# A nanobody against a Microbacterium helix-turn-helix regulator

The target, a helix-turn-helix transcriptional regulator from Microbacterium, possibly one domain of it: MTTESTHSTLAGGDHIDGRHESDLPDLLTIDELSNYLQVSKQTIYYWQKIGTGPKPFKLGKHLRWNKQSVLDWLHELEVA

The starting nanobody: QVQLQESGGGLVQAGGSLRLSCAASGNNFRPLLMGWYRQAPGKERELVASIFNNVYIRYADSVKGRFTISRDNAKNTVYLQMNSLKPEDTAVYYCAAIVDDLFEGTGLGGPLKYYWGQGTQVTVSS

The two are predicted to dock like this:
Amino acid sequence: MTTESTHSTLAGGDHIDGRHESDLPDLLTIDELSNYLQVSKQTIYYWQKIGTGPKPFKLGKHLRWNKQSVLDWLHELEVA
Amino acid sequence: QVQLQESGGGLVQAGGSLRLSCAASGNNFRPLLMGWYRQAPGKERELVASIFNNVYIRYADSVKGRFTISRDNAKNTVYLQMNSLKPEDTAVYYCAAIVDDLFEGTGLGGPLKYYWGQGTQVTVSS
Repeated sequence: MTTESTHSTLAGGDHIDGRHESDLPDLLTIDELSNYLQVSKQTIYYWQKIGTGPKPFKLGKHLRWNKQSVLDWLHELEVA
Repeated sequence: QVQLQESGGGLVQAGGSLRLSCAASGNNFRPLLMGWYRQAPGKERELVASIFNNVYIRYADSVKGRFTISRDNAKNTVYLQMNSLKPEDTAVYYCAAIVDDLFEGTGLGGPLKYYWGQGTQVTVSS
């Protein structure tokens, strides 16, 4: 990450402001995803139940999300 | 049911600025993604800018550095500040929202629904 434009709230296409998620790994827990999207965990689980929302995978007994899967889902909302 | 109302369009000289607003109203809803799209005559509708809550912002390449999207979640309103306008920005600008219909009494999210405004004309004269 080398550009100053990535720190502007006005710039940065599919990139979020680094104040909150700049150092997150490529995998998100339910807590991290809830915080990233600013929606409740219960809402995210409900989306999974009805077949919408970011696509998860299982890592052991827990659900996880790839960062790219979250971004892909956000992009799908934009191009509806 | 949610309704979106755009305002702020009009005629402006090249190099000028306009600020669009779009207010969402309705019962038991939470806008998640709000955005601006535009359609020029003879062209397909294209994304201009979108904002998911206050954490994820995208811009079309053609407007980066000139347009700024922001929102006021208390008012369910999204704004588009358009600076350094060009004749090529002439289009009908539509507000859109992806809305989480809240289940009454729980605050839990529901199915996502897509809503469009009626559009506001922006005309940039040379």

The site has two neighbouring parts. The binder's CDR3 and Leu32 of CDR1 address the target helix carrying Gln42, Thr43 and Trp47. CDR2 covers the target's Leu37 and its C-terminal helix, where Trp73, Leu74 and Leu77 form a hydrophobic surface beside Glu78. Numbering is sequential along each chain, with no antibody scheme.

All structures and binding effects here come from evaluating computer-generated interfaces, and none is measured. Each mutant is built on, and compared with, the best design so far, called the reference.

## The hydrophobic surfaces under CDR1 and CDR2

With Phe52Asn, Asn54Glu, Tyr56His and Tyr114Phe together, predicted binding is greatly reduced. The mutant has no reliable pose, so only the old contacts can guide us. The binder's Phe52 covers the target's Leu37, Trp73, Leu74 and Leu77, and a small polar asparagine probably suits that surface poorly, though the other substitutions may share the blame.

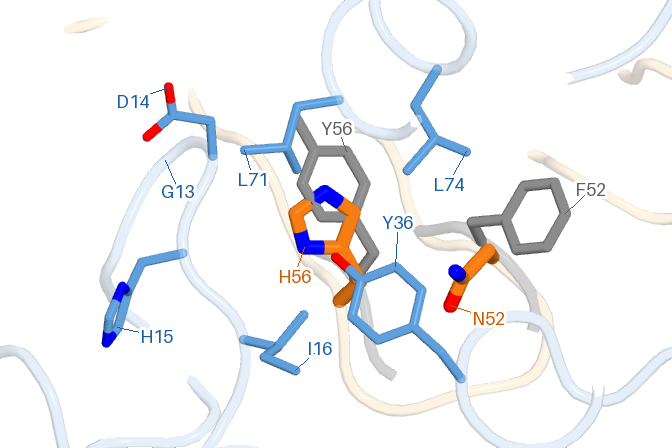
Tyr56His and Phe52Asn overlaid on the earlier pose near target Tyr36, Leu71 and Leu74, with old side chains gray, new ones orange and target residues blue. The close-ups each come from a single predicted structure, whose polar contacts are dashed; only those that persist from model to model count as bonds in the text.

The model suggests that Leu32Glu severely hinders recognition. The leucine rests against the target's Trp47, and with glutamate no convincing complex forms. Burying a carboxylate against an indole is the likely cost.

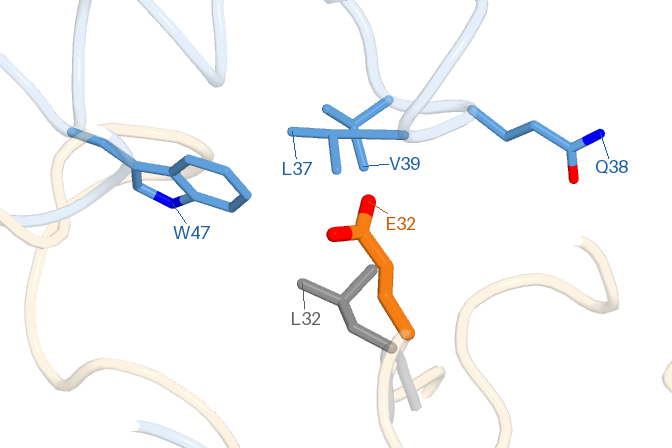
Leu32Glu overlaid on the earlier pose, near target Leu37, Val39 and Trp47.

Following Tyr56Phe, predicted binding is essentially unaltered. This CDR2 ring keeps the target's Leu74 and adds Arg19, Leu24 and Leu37 without benefit. The hydroxyl seems dispensable, and the starting design remains the reference.

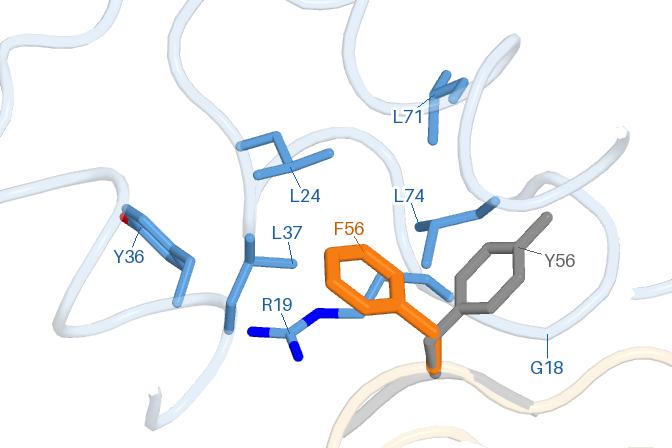
Tyr56Phe with target Arg19, Leu24, Leu37 and Leu74.

## CDR3 at Trp47, CDR2 at Leu74

Asp100Tyr in CDR3 produces tighter predicted binding and becomes the reference. The aspartate only grazes the target's Thr43 and Trp47, whereas tyrosine lies against Trp47, and the binder's Pro111 gains contact with the target's Ile50. An aromatic ring is plausibly a better neighbour for tryptophan than a charge that needs water.

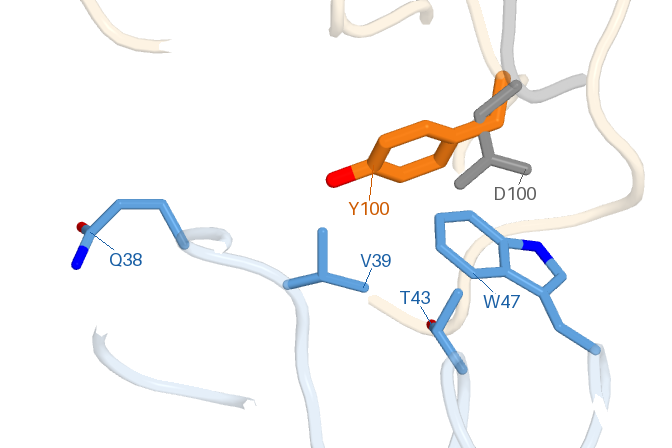
Asp100Tyr with target Val39, Thr43 and Trp47.

Predicted binding after Tyr100Arg is much weaker. The ring that met the target's Trp47 is gone, and the model cannot place the binder reliably. Arginine can stack on tryptophan, but this spot appears to dislike either charge.

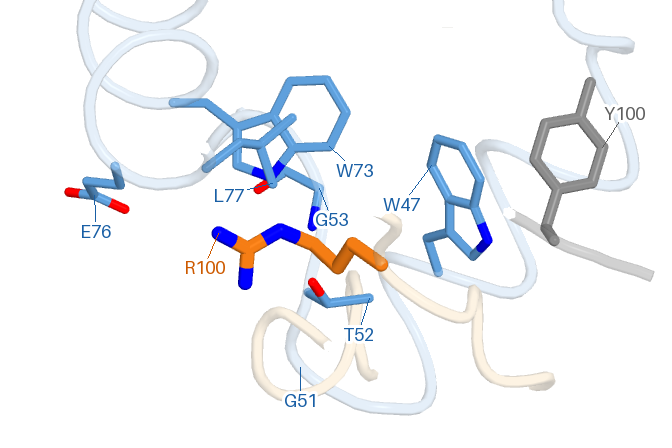
Tyr100Arg overlaid on the earlier pose, near target Trp47, Trp73 and Leu77.

The model suggests that Tyr56Gln has little effect on recognition. Glutamine gives up the target's Ile16 and Leu74 and only brushes Tyr36, which the binder's Val55 now contacts. The ring at 56 apparently contributes little that cannot be made up nearby.

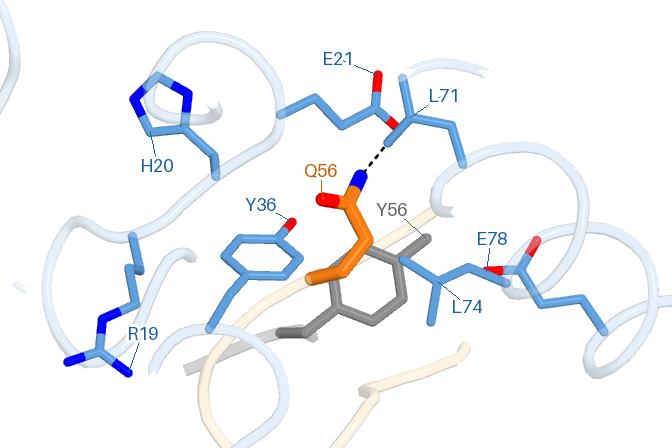
Tyr56Gln with target Tyr36, Leu71 and Leu74.

Following Tyr56Phe, Tyr100Leu, Pro111Gly and Tyr114Pro together, predicted binding is about the same. Leu100 meets the target's Thr43 and Trp47, while Phe56 makes only glancing contacts. Position 111 lets go of the target's Tyr46 and Ile50, and 114 of Ala80, but the binder's Leu112 gains Trp73. Gains and losses may cancel. The reference still differs from the start only by Asp100Tyr.

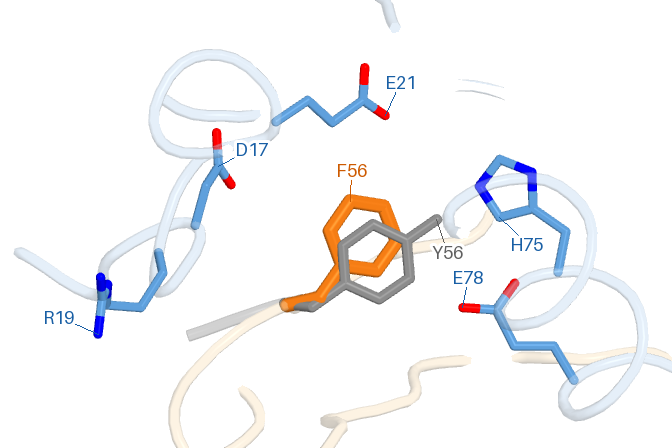
Tyr56Phe near target Asp17 and Glu78, with the old binder overlaid on the new pose.

Leu112Val in CDR3 gives looser predicted binding. Leucine reaches the target's Trp47, while valine merely skims Leu77. Both are hydrophobic, so the loss probably reflects valine's shorter reach.

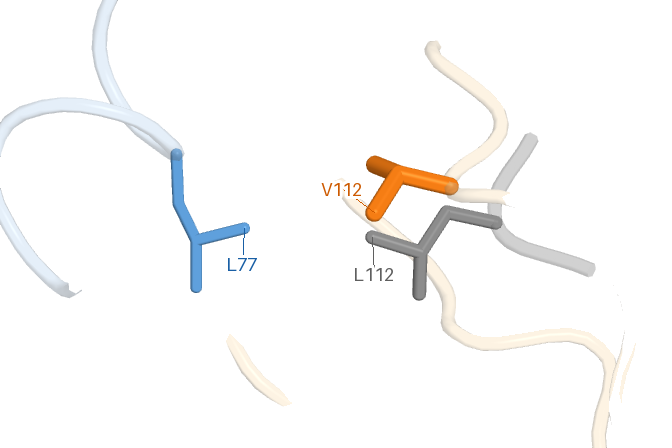
Leu112Val near target Leu77, with the old binder overlaid on the new pose.

With Ser50Tyr, Tyr56Phe, Ile57Leu and Leu112Pro together, predicted binding is reduced. Tyr50 touches the target's Glu78 without serine's hydrogen bond, position 57 loses its backbone bond to Asp17, and Pro112 leaves Trp47. The pose shifts, and the binder's residues 108 to 110 release the target's Gln42, Thr43 and Trp47. This fits a need for reach at 112, although proline is not tested alone.

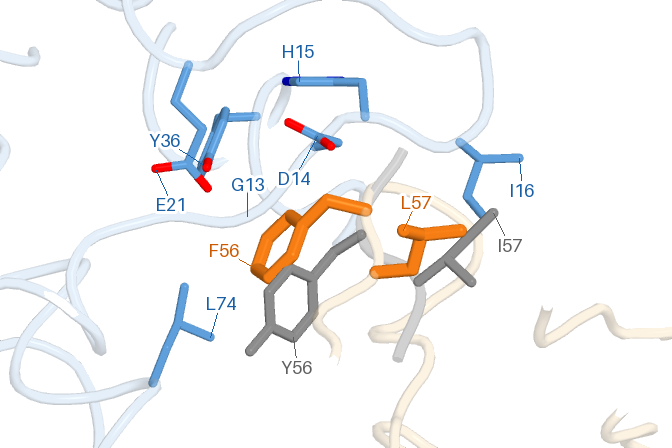
Tyr56Phe and Ile57Leu with target Ile16, Tyr36 and Leu74.

## Around Tyr36, Leu37 and Thr43

The model suggests that Val55Leu in CDR2 leaves recognition much as it is. Valine scarcely reaches the target's Arg19, while leucine contacts Arg19, Tyr36 and Leu37. The binder's Arg58 loses a hydrogen bond to the target's His75, which may offset the added packing.

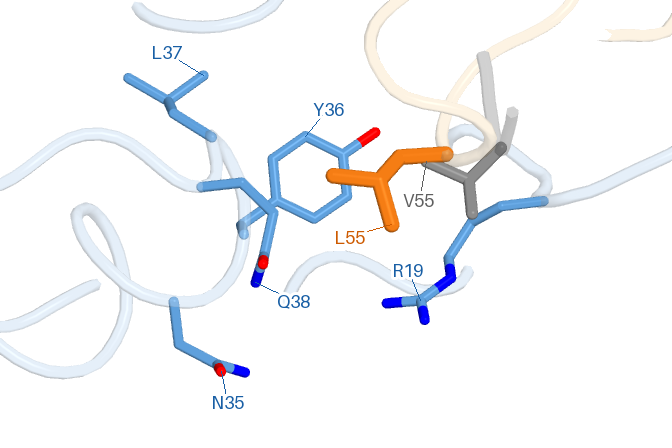
Val55Leu with target Arg19, Tyr36 and Leu37.

Following Leu32Ile, predicted binding barely changes. Isoleucine keeps the target's Trp47 but drops Trp73. Set beside the glutamate mutant, this suggests that hydrophobicity matters more here than exact shape.

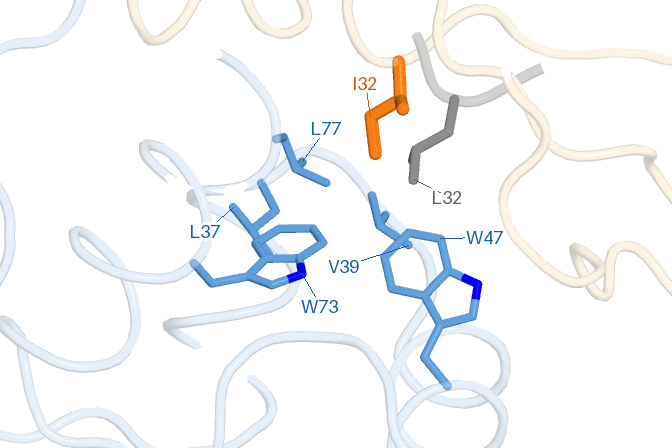
Leu32Ile with target Trp47 and Trp73.

Gly109Ser in CDR3 yields roughly equivalent predicted binding. Glycine bonds to the target's Thr43 through its backbone, and serine both bonds to it and presses against it. The pose moves, however: the binder's Ser50 loses the target's Glu78, and framework Tyr37 transfers its hydrogen bond from the Glu78 backbone to that of Val79. None of these mutants replaces the reference.

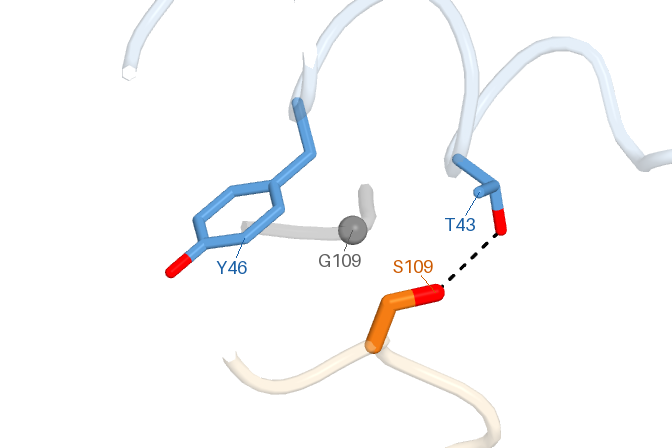
Gly109Ser with target Thr43 and Tyr46.

## The C-terminal helix and its surroundings

Predicted binding after Tyr56Arg is improved, and this becomes the reference. Tyrosine offers nonpolar contact with the target's Ile16 and Leu74. Arginine keeps Leu74, touches Asp14 and forms salt bridges with Glu21 and Glu78, although the binder's Ser50 loses its bond to Glu78. Since phenylalanine and glutamine bring no gain here, the positive charge is the likely advantage.

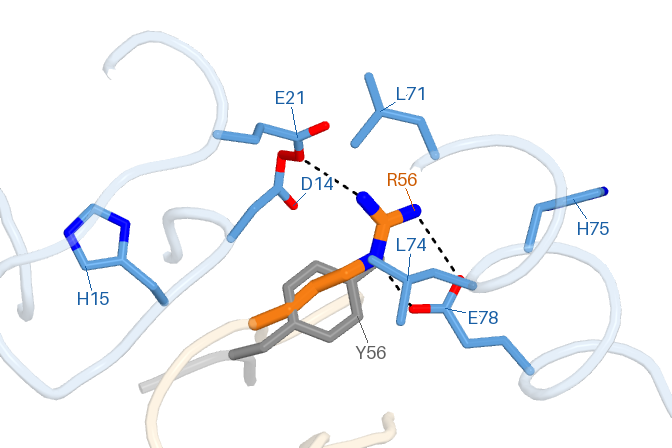
Tyr56Arg with target Asp14, Glu21, Leu74 and Glu78.

The model suggests that Phe52Ile, Ile98Phe, Glu104Asp and Tyr114His together enhance recognition, and all four are carried forward. Ile52 covers less than phenylalanine, keeping the target's Leu74 and adding Glu78, while Phe98 extends its position's contact from Leu77 to Ala80. His114 retains Ala80, and residue 104 stays clear of the target. The binder's Tyr100 also gains Thr43, and Leu112 gains Trp73. The hydrophobic face seems better fitted, but no single substitution can be credited.

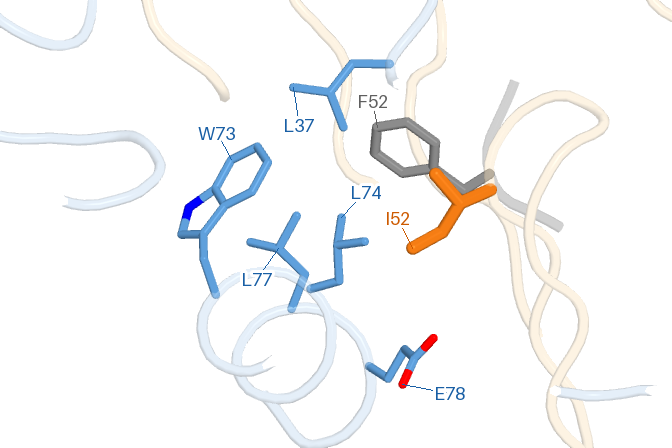
Phe52Ile with target Leu37, Trp73, Leu74, Leu77 and Glu78.

## From Gln38 to Trp47

Following Tyr100Phe, predicted binding is practically unchanged, and tyrosine stays. Phenylalanine keeps the target's Val39 and Trp47 but loses Thr43, while the binder's Arg30 gains a hydrogen bond to the target's Gln38 backbone. The nonpolar ring seems to matter more than the hydroxyl.

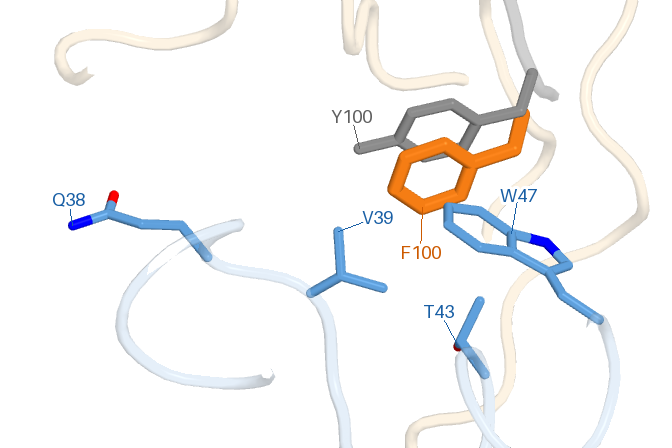
Tyr100Phe with target Gln38, Val39, Thr43 and Trp47.

Combining Arg30Ile, Leu33Met, Ser50Phe and Gly107Gln produces far looser predicted binding. Gln107 adds a backbone bond to the target's Thr43 and Phe50 contacts Glu78, but Ile30 makes no lasting contact, and Met33 largely gives up leucine's hold on Leu77 and Glu78. The pose shifts, separating the binder's Pro111 from the target's Tyr46. As in the Ser50Tyr mutant, bulk at 50 may displace the binder, but neither case isolates it.

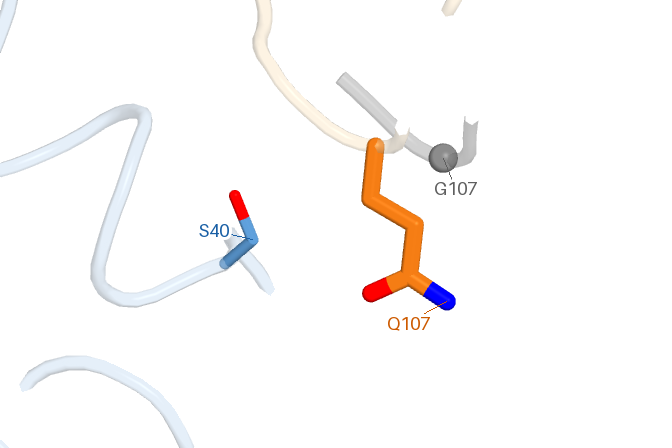
Gly107Gln with target Ser40.

Predicted binding after Tyr100His falls sharply. Histidine keeps the target's Val39 and Thr43 but loses Trp47, and the binder's Pro111 loses Ile50. Aromaticity alone appears insufficient. Tyrosine, phenylalanine and, in its combination, leucine all present Trp47 with a nonpolar surface that this small polar ring seems unable to supply.

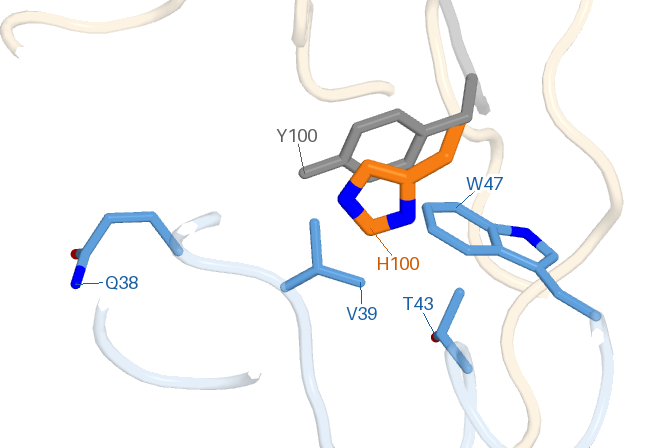
Tyr100His with target Val39, Thr43 and Trp47.

## CDR2 and the target's N-terminal stretch

The model suggests that Ile57Leu hardly affects recognition, and it is not kept. Isoleucine has no persistent partner in this reference, and leucine just brushes the target's Ala11, Gly12 and Gly13, as expected of a peripheral position.

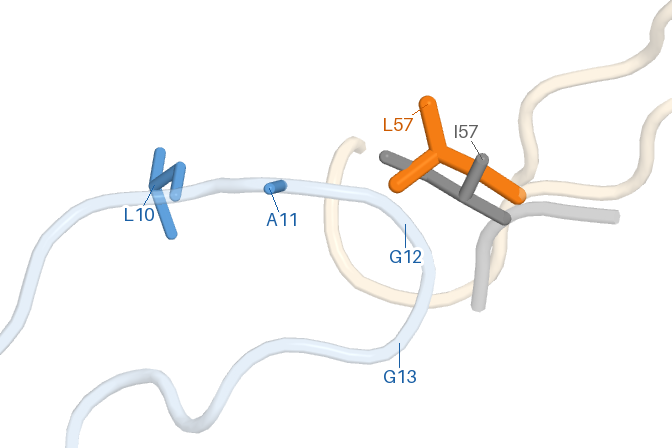
Ile57Leu with target Ala11, Gly12 and Gly13.

Following the reversion Arg56Tyr, predicted binding is reduced, so arginine stays. Tyrosine contacts the target's Leu71 and Leu74, and the binder's Ser50 recovers its bond to Glu78. The salt bridges to Glu21 and Glu78 vanish, however, and the binder's Leu33 and Ile52 lose contacts with the C-terminal helix. Charge pairing again looks the more valuable.

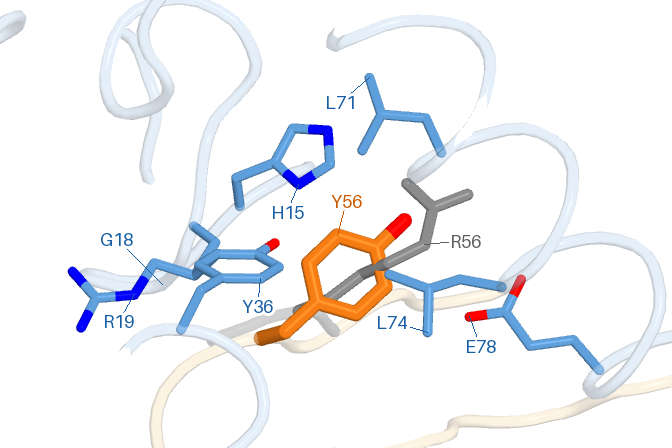
Arg56Tyr with target Leu71, Leu74 and Glu78.

## What the target wants

The best design carries Phe52Ile, Tyr56Arg, Ile98Phe, Asp100Tyr, Glu104Asp and Tyr114His. It has a confidently modelled interface and is predicted to bind far better than the start.

Its sequence: QVQLQESGGGLVQAGGSLRLSCAASGNNFRPLLMGWYRQAPGKERELVASIINNVRIRYADSVKGRFTISRDNAKNTVYLQMNSLKPEDTAVYYCAAFVYDLFDGTGLGGPLKHYWGQGTQVTVSS

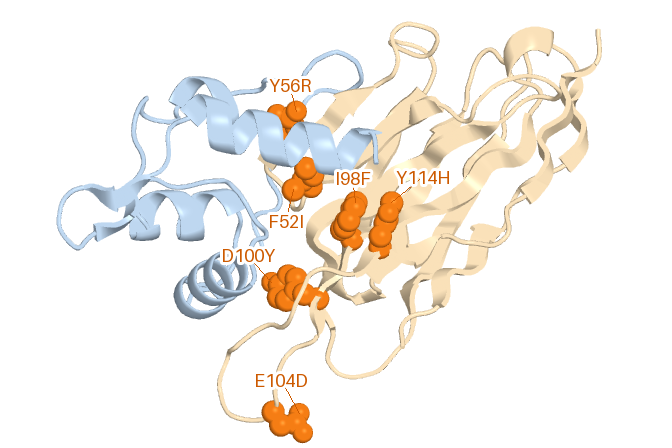
The final complex, target pale blue and binder pale orange, with side chains that differ from the start as orange spheres.

Around the target's Trp47 and Trp73, the predictions favor nonpolar cover: tyrosine or phenylalanine at binder position 100, leucine or isoleucine at 32, and leucine at 112. Alongside these, the backbone of CDR3 residues 107, 109 and 110 bonds to the target's Ser40, Thr43 and Trp47.

At the C-terminal helix they favor arginine at binder position 56, bridging the target's Glu21 and Glu78, with the binder's Arg58 and Tyr37 also holding Glu78. Hydrophobic residues at 33, 52 and 98 cover the target's Leu74 and Leu77, though these positions are only ever varied in combination.

The predictions argue against glutamate at 32, charged residues or histidine at 100, and a shorter side chain at 112. Less certainly, they disfavor a polar residue at 52 and a bulky ring at 50. Extra hydrophobic contact at 55 or 57 brings no predicted gain.